User: The target is the IrrE N-terminal-like domain-containing protein from Ligilactobacillus salivarius: MRDDIMSYLDNIAIDNNIRVIWEHFDPYTPPGSSYDDMCVVMNLDWHNKDELVFQYAHELSHIIRGDKTDLFFYNTLHNNKSGIEYQTNVIAVRLLVPFYCNDTDIKDINVYDFIDRYCIPRYLVDVATDEITKFFNDRNKNRHYILY
The starting design is an 82-residue minibinder: MSESELALFIVIPALFREYGRRLPSEEDAAEFARRVLNSPEFRRIVERFLNGETSLREAVRELKRFFERMFRRFIEYLRRRR

The two are predicted to dock like this:
Amino acid sequence: MRDDIMSYLDNIAIDNNIRVIWEHFDPYTPPGSSYDDMCVVMNLDWHNKDELVFQYAHELSHIIRGDKTDLFFYNTLHNNKSGIEYQTNVIAVRLLVPFYCNDTDIKDINVYDFIDRYCIPRYLVDVATDEITKFFNDRNKNRHYILY
Amino acid sequence: MSESELALFIVIPALFREYGRRLPSEEDAAEFARRVLNSPEFRRIVERFLNGETSLREAVRELKRFFERMFRRFIEYLRRRR
Repeated sequence: MRDDIMSYLDNIAIDNNIRVIWEHFDPYTPPGSSYDDMCVVMNLDWHNKDELVFQYAHELSHIIRGDKTDLFFYNTLHNNKSGIEYQTNVIAVRLLVPFYCNDTDIKDINVYDFIDRYCIPRYLVDVATDEITKFFNDRNKNRHYILY
Repeated sequence: MSESELALFIVIPALFREYGRRLPSEEDAAEFARRVLNSPEFRRIVERFLNGETSLREAVRELKRFFERMFRRFIEYLRRRR
């Protein structure tokens, strides 16, 4: 299960030409990313292994979003409640939704299960709900379109 | 640029982000960052790594310890300003 989600994110990295470097740092050394270098650095020895999935999705989302290099000192100094970090988390949730919805029986799909499974910050519950809803609405539109 | 050098220069901003989010304002985070960047110890840690005197893991450990010391001093500075 955990290996399946990590492989899914690895494929996202490959599809976006993002290099991912997995290292062994001290347990509280945070991961990072660089859009200009198209590269993510992850800490395999992070103190809470359950958080690695969302950390990985988050760092990939910085690059997919196109966060420029001149931000890497000032955004790394800013409060995580800035608009950039919020938008990055929205994209990270969006990346995880297709995997969750395809990996979970439709009768068991639940936004709080999704949040708990991937250690998604709870303030994103409305975002997660909207993204799951969009996923199924888009699937229904495709089925309706195909009938034409 | 080697993979280890690339990784160090990605981790440095990540450290600034980690410590900056724990400060009360963007102005405080910017001042903290200036103090770290202007420290001879910061330059020495990076230079020792670039000269091959330390591994990536050692350099990141030294930086983390240095950031922690600077952060504690900065919090004390902020408390005394009141």
How does it sit?

Expert: All structures and binding outcomes here come from computation, not measurement. The binder's first helix lays Glu3, Leu6, Ala7 and Ile10 across the target's strands, around Ile21, Cys39 and Val41. Its fourth helix follows the target's His24 to Thr29 loop, while its second meets target Leu77 and His78.

User: Taking that as the baseline, would a mutant with binder leucine 56 to aspartate beat it?

Expert: Probably not; it is predicted to fall far short. Leu56, in helix 4, rests against target Glu23 and Phe25, and the mutant finds no reliable pose. Aspartate likely sacrifices hydrophobic contact while bringing negative charge near Glu23.

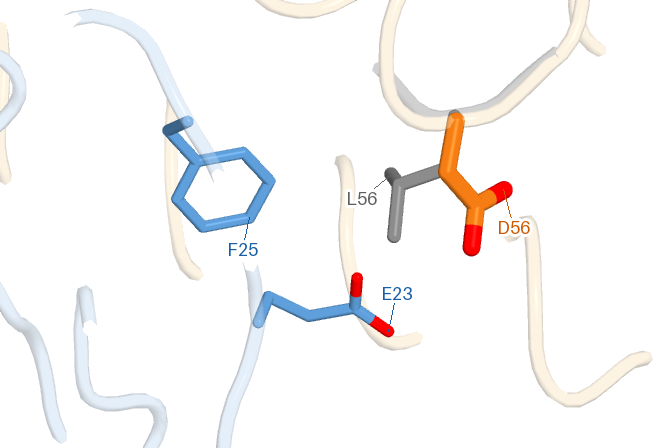
Leucine 56 to aspartate, overlaid on the baseline pose near target Glu23 and Phe25, with the old side chain gray, the new orange and target residues blue. In every panel, a dashed line is a polar contact in that particular model; the description keeps to bonds found in a majority of the models.

User: Summarise the binding consequence of arginine 21 to asparagine with proline 24 to glutamate.

Expert: Enhanced predicted binding, making this the baseline. Neither original residue holds a steady contact. Asn21, in helix 1, now hydrogen-bonds to target Asn80, while loop residue Glu24 stays unengaged. Binder Glu3 gains a salt bridge to target Arg19, and binder Glu18 meets target Pro30. Neither mutation can be credited alone.

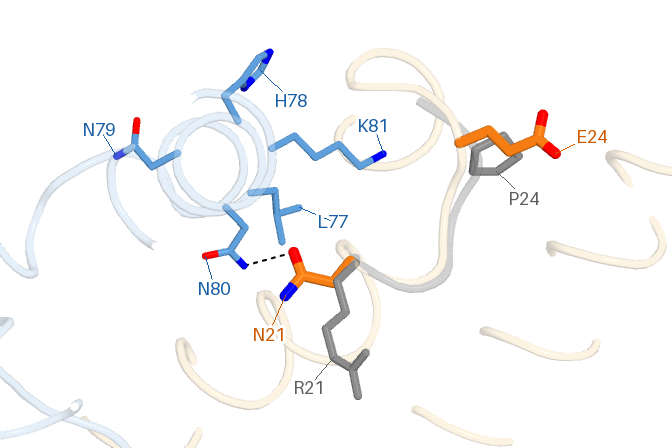
Arginine 21 to asparagine and proline 24 to glutamate, with target Leu77 through Lys81.

User: Does glutamate 24 to isoleucine with leucine 56 to tyrosine reduce affinity?

Expert: Yes, predicted affinity drops sharply. No dependable pose emerges. Glu24 has no steady partner to lose, so suspicion falls on tyrosine fitting poorly in leucine's place against target Glu23 and Phe25.

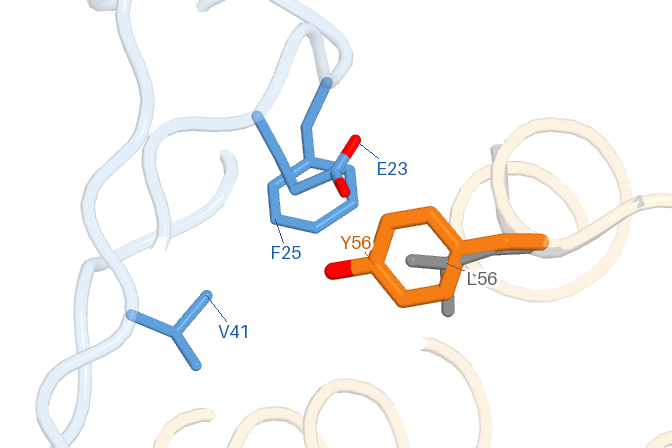
Leucine 56 to tyrosine, overlaid on the baseline pose near target Glu23, Phe25 and Val41.

User: Briefly: alanine 30 to leucine and binding?

Expert: It impairs modelled binding. This helix 2 position trades target Tyr74 for Leu77, while the binder loses its Asn21 hydrogen bond and Glu3's packing against target Arg19. The added bulk may nudge the binder out of place.

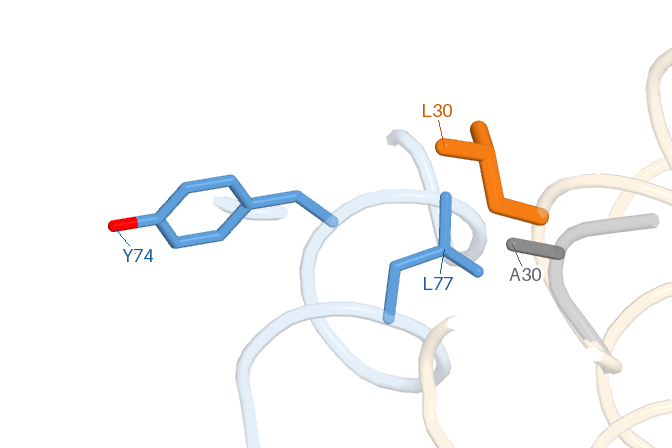
Alanine 30 to leucine beside target Tyr74 and Leu77.

User: Does glutamate 18 to isoleucine reduce affinity?

Expert: Yes, computed affinity seems to decrease greatly. Glu18 lies against target Pro30, and the mutant has no convincing placement. That contact hardly explains so large a loss, though branched isoleucine may suit helix 1 poorly here.

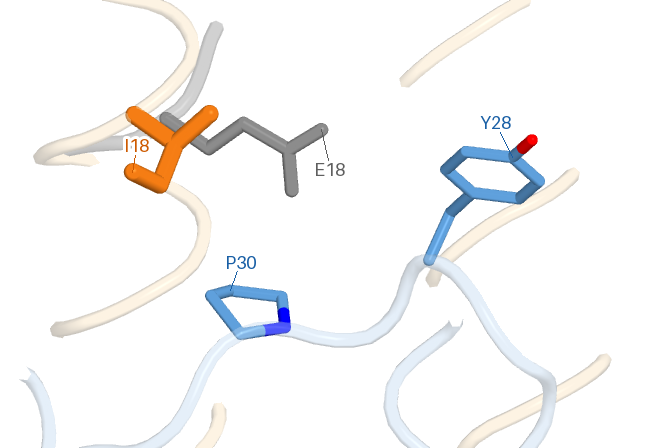
Glutamate 18 to isoleucine near target Tyr28 and Pro30.

User: Would glutamate 3 to isoleucine with leucine 37 to methionine beat the baseline?

Expert: Probably not; it is expected to fall short. Glu3 packs against target Arg19 and Ile21 and forms a salt bridge with Arg19, whereas isoleucine only grazes them. Met37, in helix 2, newly reaches target Phe73, but that may not offset the lost bridge.

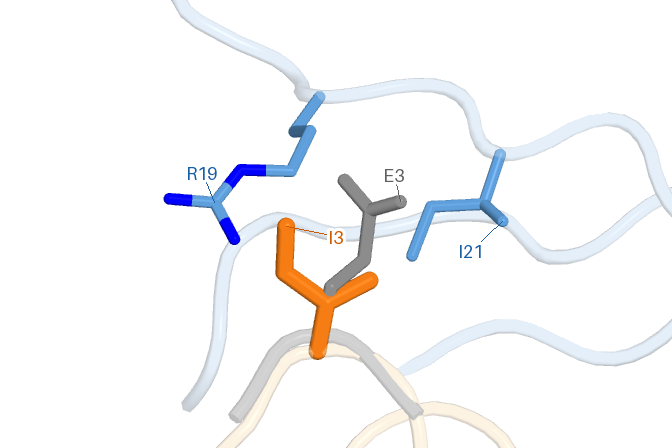
Glutamate 3 to isoleucine beside target Arg19 and Ile21.

User: Summarise the effect of arginine 17 to glutamate with glutamate 18 to aspartate.

Expert: Essentially unaltered predicted binding, so the baseline stays. Arg17, in helix 1, bridges to target Glu59 and touches Thr76; glutamate instead lies against target Lys81, near like-charged Glu85. Asp18 retains target Pro30. The binder's Glu3 bridge and Asn21 hydrogen bond also vanish, so the contacts leave the tie unexplained.

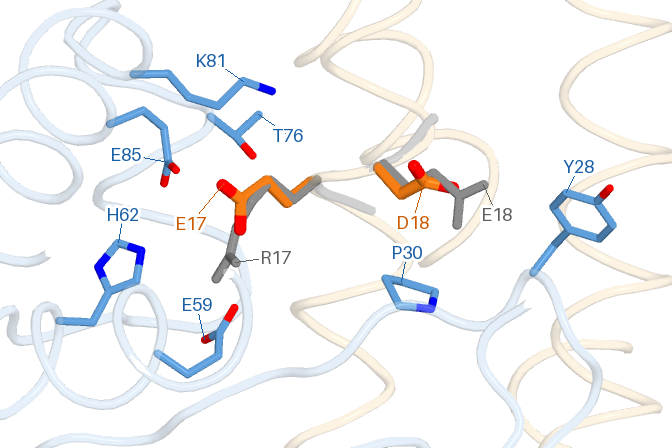
Arginine 17 to glutamate and glutamate 18 to aspartate, with target Pro30, Glu59, Thr76, Lys81 and Glu85.

User: Does glutamate 3 to tryptophan with alanine 7 to tryptophan reduce affinity?

Expert: Yes, by a large predicted margin. The mutant cannot be placed reliably. Glu3 meets target Arg19 and Ile21, and little Ala7 sits against target Val41, so two large rings plausibly keep helix 1 off the strands.

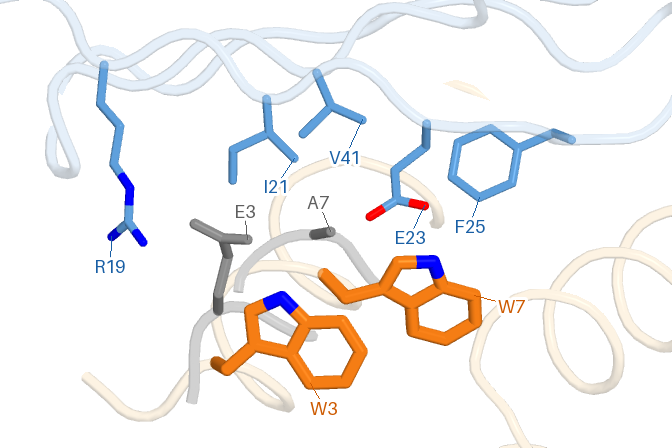
Glutamate 3 and alanine 7, each to tryptophan, overlaid on the baseline pose near target Arg19, Ile21 and Val41.

User: Briefly: lysine 64 to methionine and binding?

Expert: It improves predicted binding and joins the baseline. Lys64, in helix 4, hydrogen-bonds to the backbone of target Tyr28; methionine instead packs against Tyr28 and Thr29. A flexible, uncharged chain seems to suit this loop. Binder Arg17 gains a hydrogen bond to target Pro31's backbone, while Asn21 loses its own.

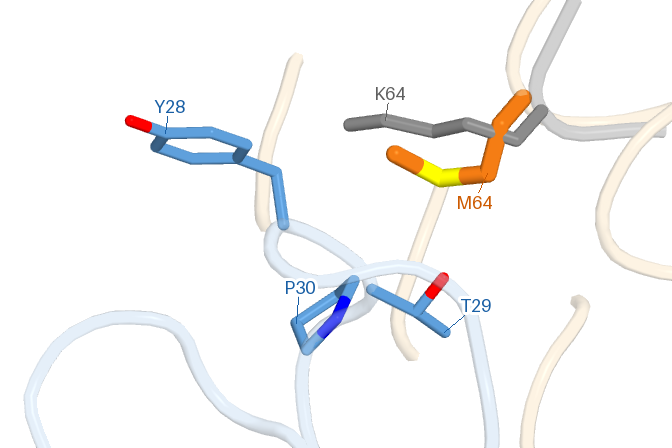
Lysine 64 to methionine beside target Tyr28, Thr29 and Pro30.

User: Does serine 25 to threonine reduce affinity?

Expert: No, modelled affinity seems steady, and the baseline keeps serine. Neither side chain in this binder loop contacts the target consistently, so the extra methyl probably has little to affect.

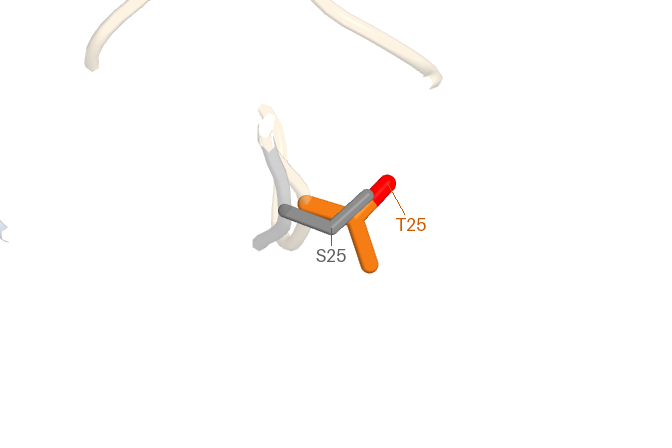
Serine 25 to threonine, with no target residue near enough to draw.

User: If built, would isoleucine 10 to glutamine with arginine 57 to tyrosine beat the baseline?

Expert: Probably not; the prediction is far worse. No trustworthy pose remains. Ile10 covers target Gly32, Ser33, Ser34, Cys39 and Val41, while Arg57 hydrogen-bonds to target His24's backbone and pairs with Asp26. Losing either the hydrophobic anchor or the positive charge could be responsible.

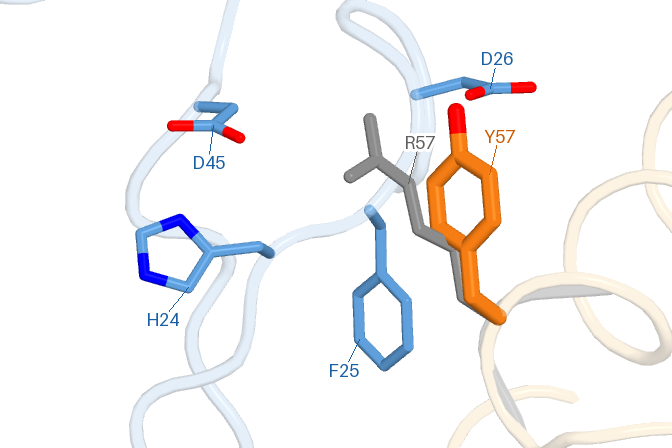
Arginine 57 to tyrosine, overlaid on the baseline pose near target His24, Phe25, Asp26 and Asp45.

User: Summarise the consequence of glutamate 3 to arginine with alanine 30 to aspartate.

Expert: Enhanced computed binding, and both enter the baseline. Glu3 pairs with target Arg19 but sits near like-charged Glu23. Arginine reverses that arrangement, keeps Ile21 and adds a hydrogen bond to target Trp22's backbone. Asp30 brushes target Leu77 and His78, where alanine now has no steady contact. Binder Ala33 and Leu37 engage target Leu77 and Phe73, respectively. Arginine looks the likelier contributor, but is not tested alone.

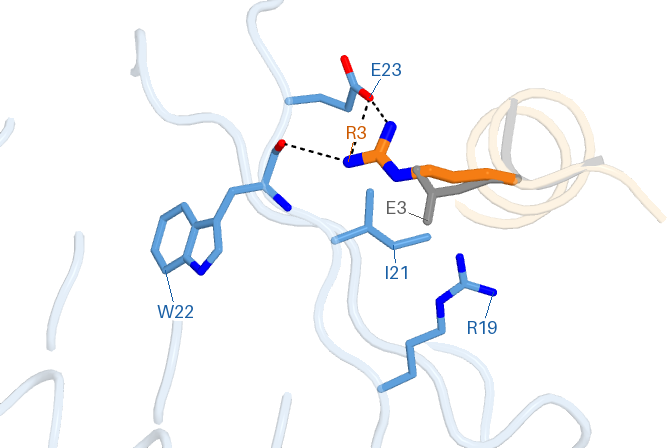
Glutamate 3 to arginine beside target Arg19, Ile21, Trp22 and Glu23.

User: Does asparagine 21 to lysine with alanine 33 to leucine reduce affinity?

Expert: No, predicted affinity stays about level, and neither is kept. Position 21 exchanges a faint touch on target Lys81 for faint ones on Asn80 and Glu85. Leu33 keeps target Leu77 and adds Phe73, which binder Leu37 loses. That swap may cancel out, and a few new contacts elsewhere bring no evident benefit.

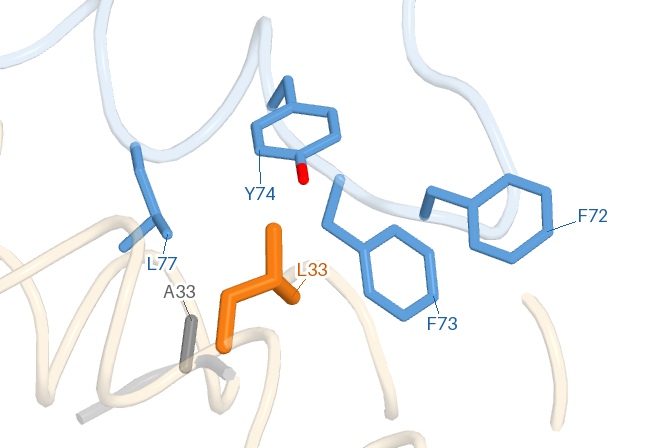
Alanine 33 to leucine beside target Phe72, Phe73, Tyr74 and Leu77.

User: Briefly: leucine 6 to glutamate with arginine 34 to tyrosine?

Expert: It severely impairs predicted binding. Leu6 rests on target Asp37 and Cys39; glutamate bridges to target Arg19 but sits near negative Asp37. The pose shifts, and binder Arg3 loses its salt bridge and hydrogen bond. Position 34 has no steady contact either way, so lost packing and repulsion at position 6 seem the likelier causes.

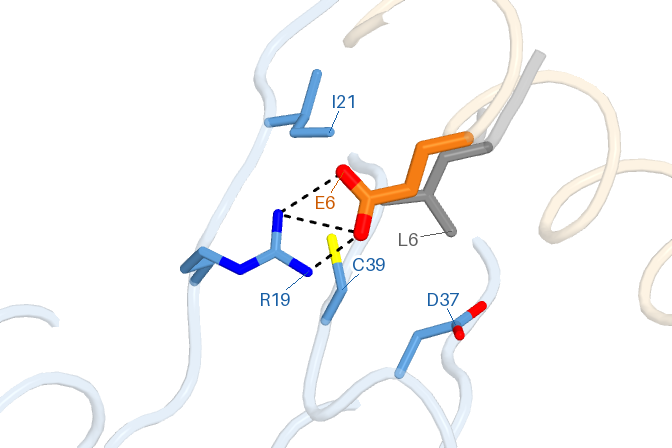
Leucine 6 to glutamate near target Arg19, Ile21, Asp37 and Cys39.

User: Does alanine 7 to methionine with valine 60 to isoleucine reduce affinity?

Expert: Yes, modelled affinity seems to plunge. The binding pose becomes uncertain. Ala7 meets target Val41, and Val60 meets target Phe25 and Thr29. Both mutations add bulk, suggesting at least one site has little spare room.

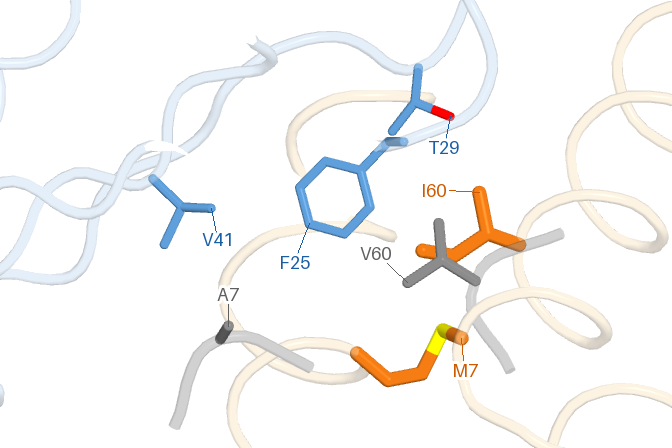
Alanine 7 to methionine and valine 60 to isoleucine, with target Phe25, Thr29 and Val41.

User: Would isoleucine 10 to methionine with methionine 64 to tryptophan beat the baseline?

Expert: Probably not; it is predicted to trail far behind. It yields no credible pose. Methionine may not reproduce Ile10's branched fit on the target's strands, or tryptophan may crowd target Thr29, where Met64 rests. Both are hydrophobic, so shape probably matters.

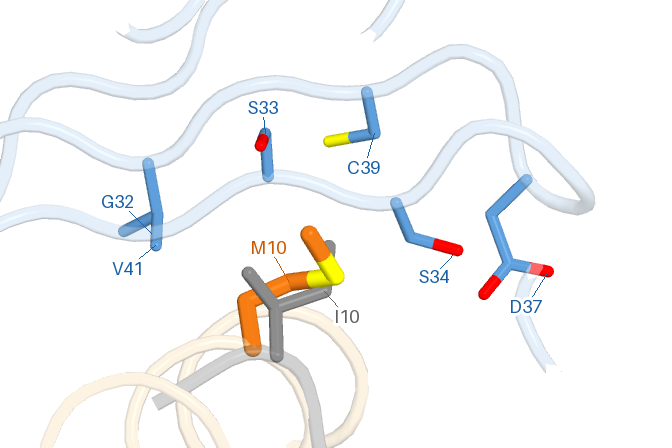
Isoleucine 10 to methionine near target Gly32, Ser33, Ser34, Cys39 and Val41.

User: Summarise the effect of valine 11 to isoleucine with aspartate 30 to alanine.

Expert: Roughly unaltered predicted binding, so the baseline stands. In helix 1, Ile11 keeps valine's contact with target Phe25 and adds Pro31 and Val41. Ala30 skims target Tyr74 instead of Leu77 and His78, and binder Ala33 loses target Leu77. Either Asp30 matters little or Ile11 compensates.

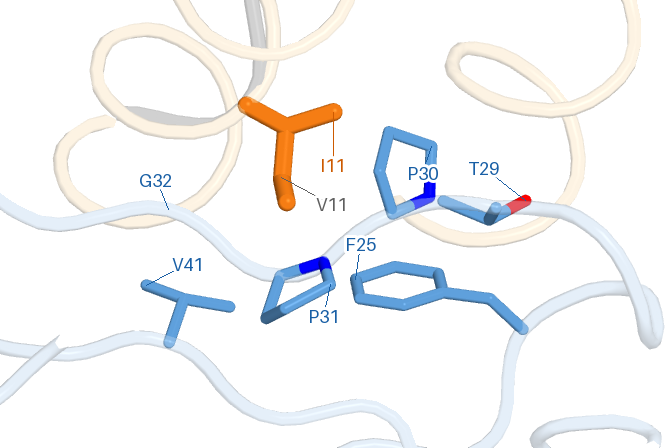
Valine 11 to isoleucine beside target Phe25, Pro31 and Val41.

User: Which design comes out best?

Expert: The one carrying Arg3, Asn21, Glu24, Asp30 and Met64, which has a confidently modelled interface and is predicted to bind far better than the start: MSRSELALFIVIPALFREYGNRLESEEDADEFARRVLNSPEFRRIVERFLNGETSLREAVRELMRFFERMFRRFIEYLRRRR

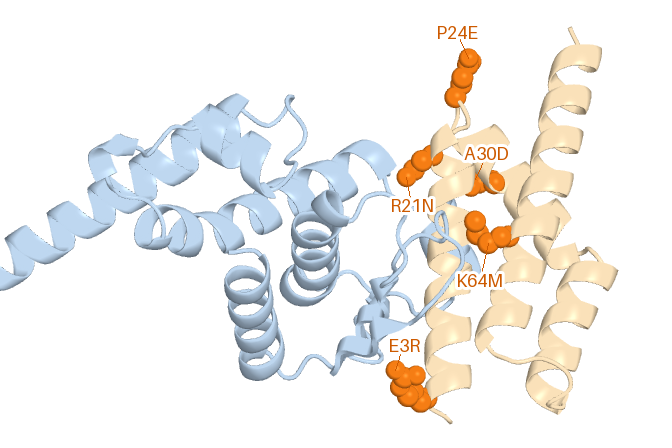
The whole final complex, with the target pale blue, the binder pale orange and side chains differing from the start as orange spheres.

User: What does this target want from a binder?

Expert: The predictions favor closely fitted hydrophobic side chains: binder Leu6, Ala7 and Ile10 on the target's strands, Val11, Leu56 and Val60 around target Phe25, and Met64 on target Thr29. Binder Ala33 and Leu37 add packing on target Leu77 and Phe73.

Around these, they favor positive charges facing the target's acids: Arg3 at Glu23, and Arg57 and Arg61 at Asp26. Binder Arg17 pairs with target Glu59 and Glu85, though it appears replaceable. Binder position 18 does well with an acidic side chain.

They disfavor aspartate at binder position 56, isoleucine at 18 and leucine at 30. Paired mutations also warn, less conclusively, against acid at 6, extra bulk at 7, 56, 60 or 64, and replacing Ile10.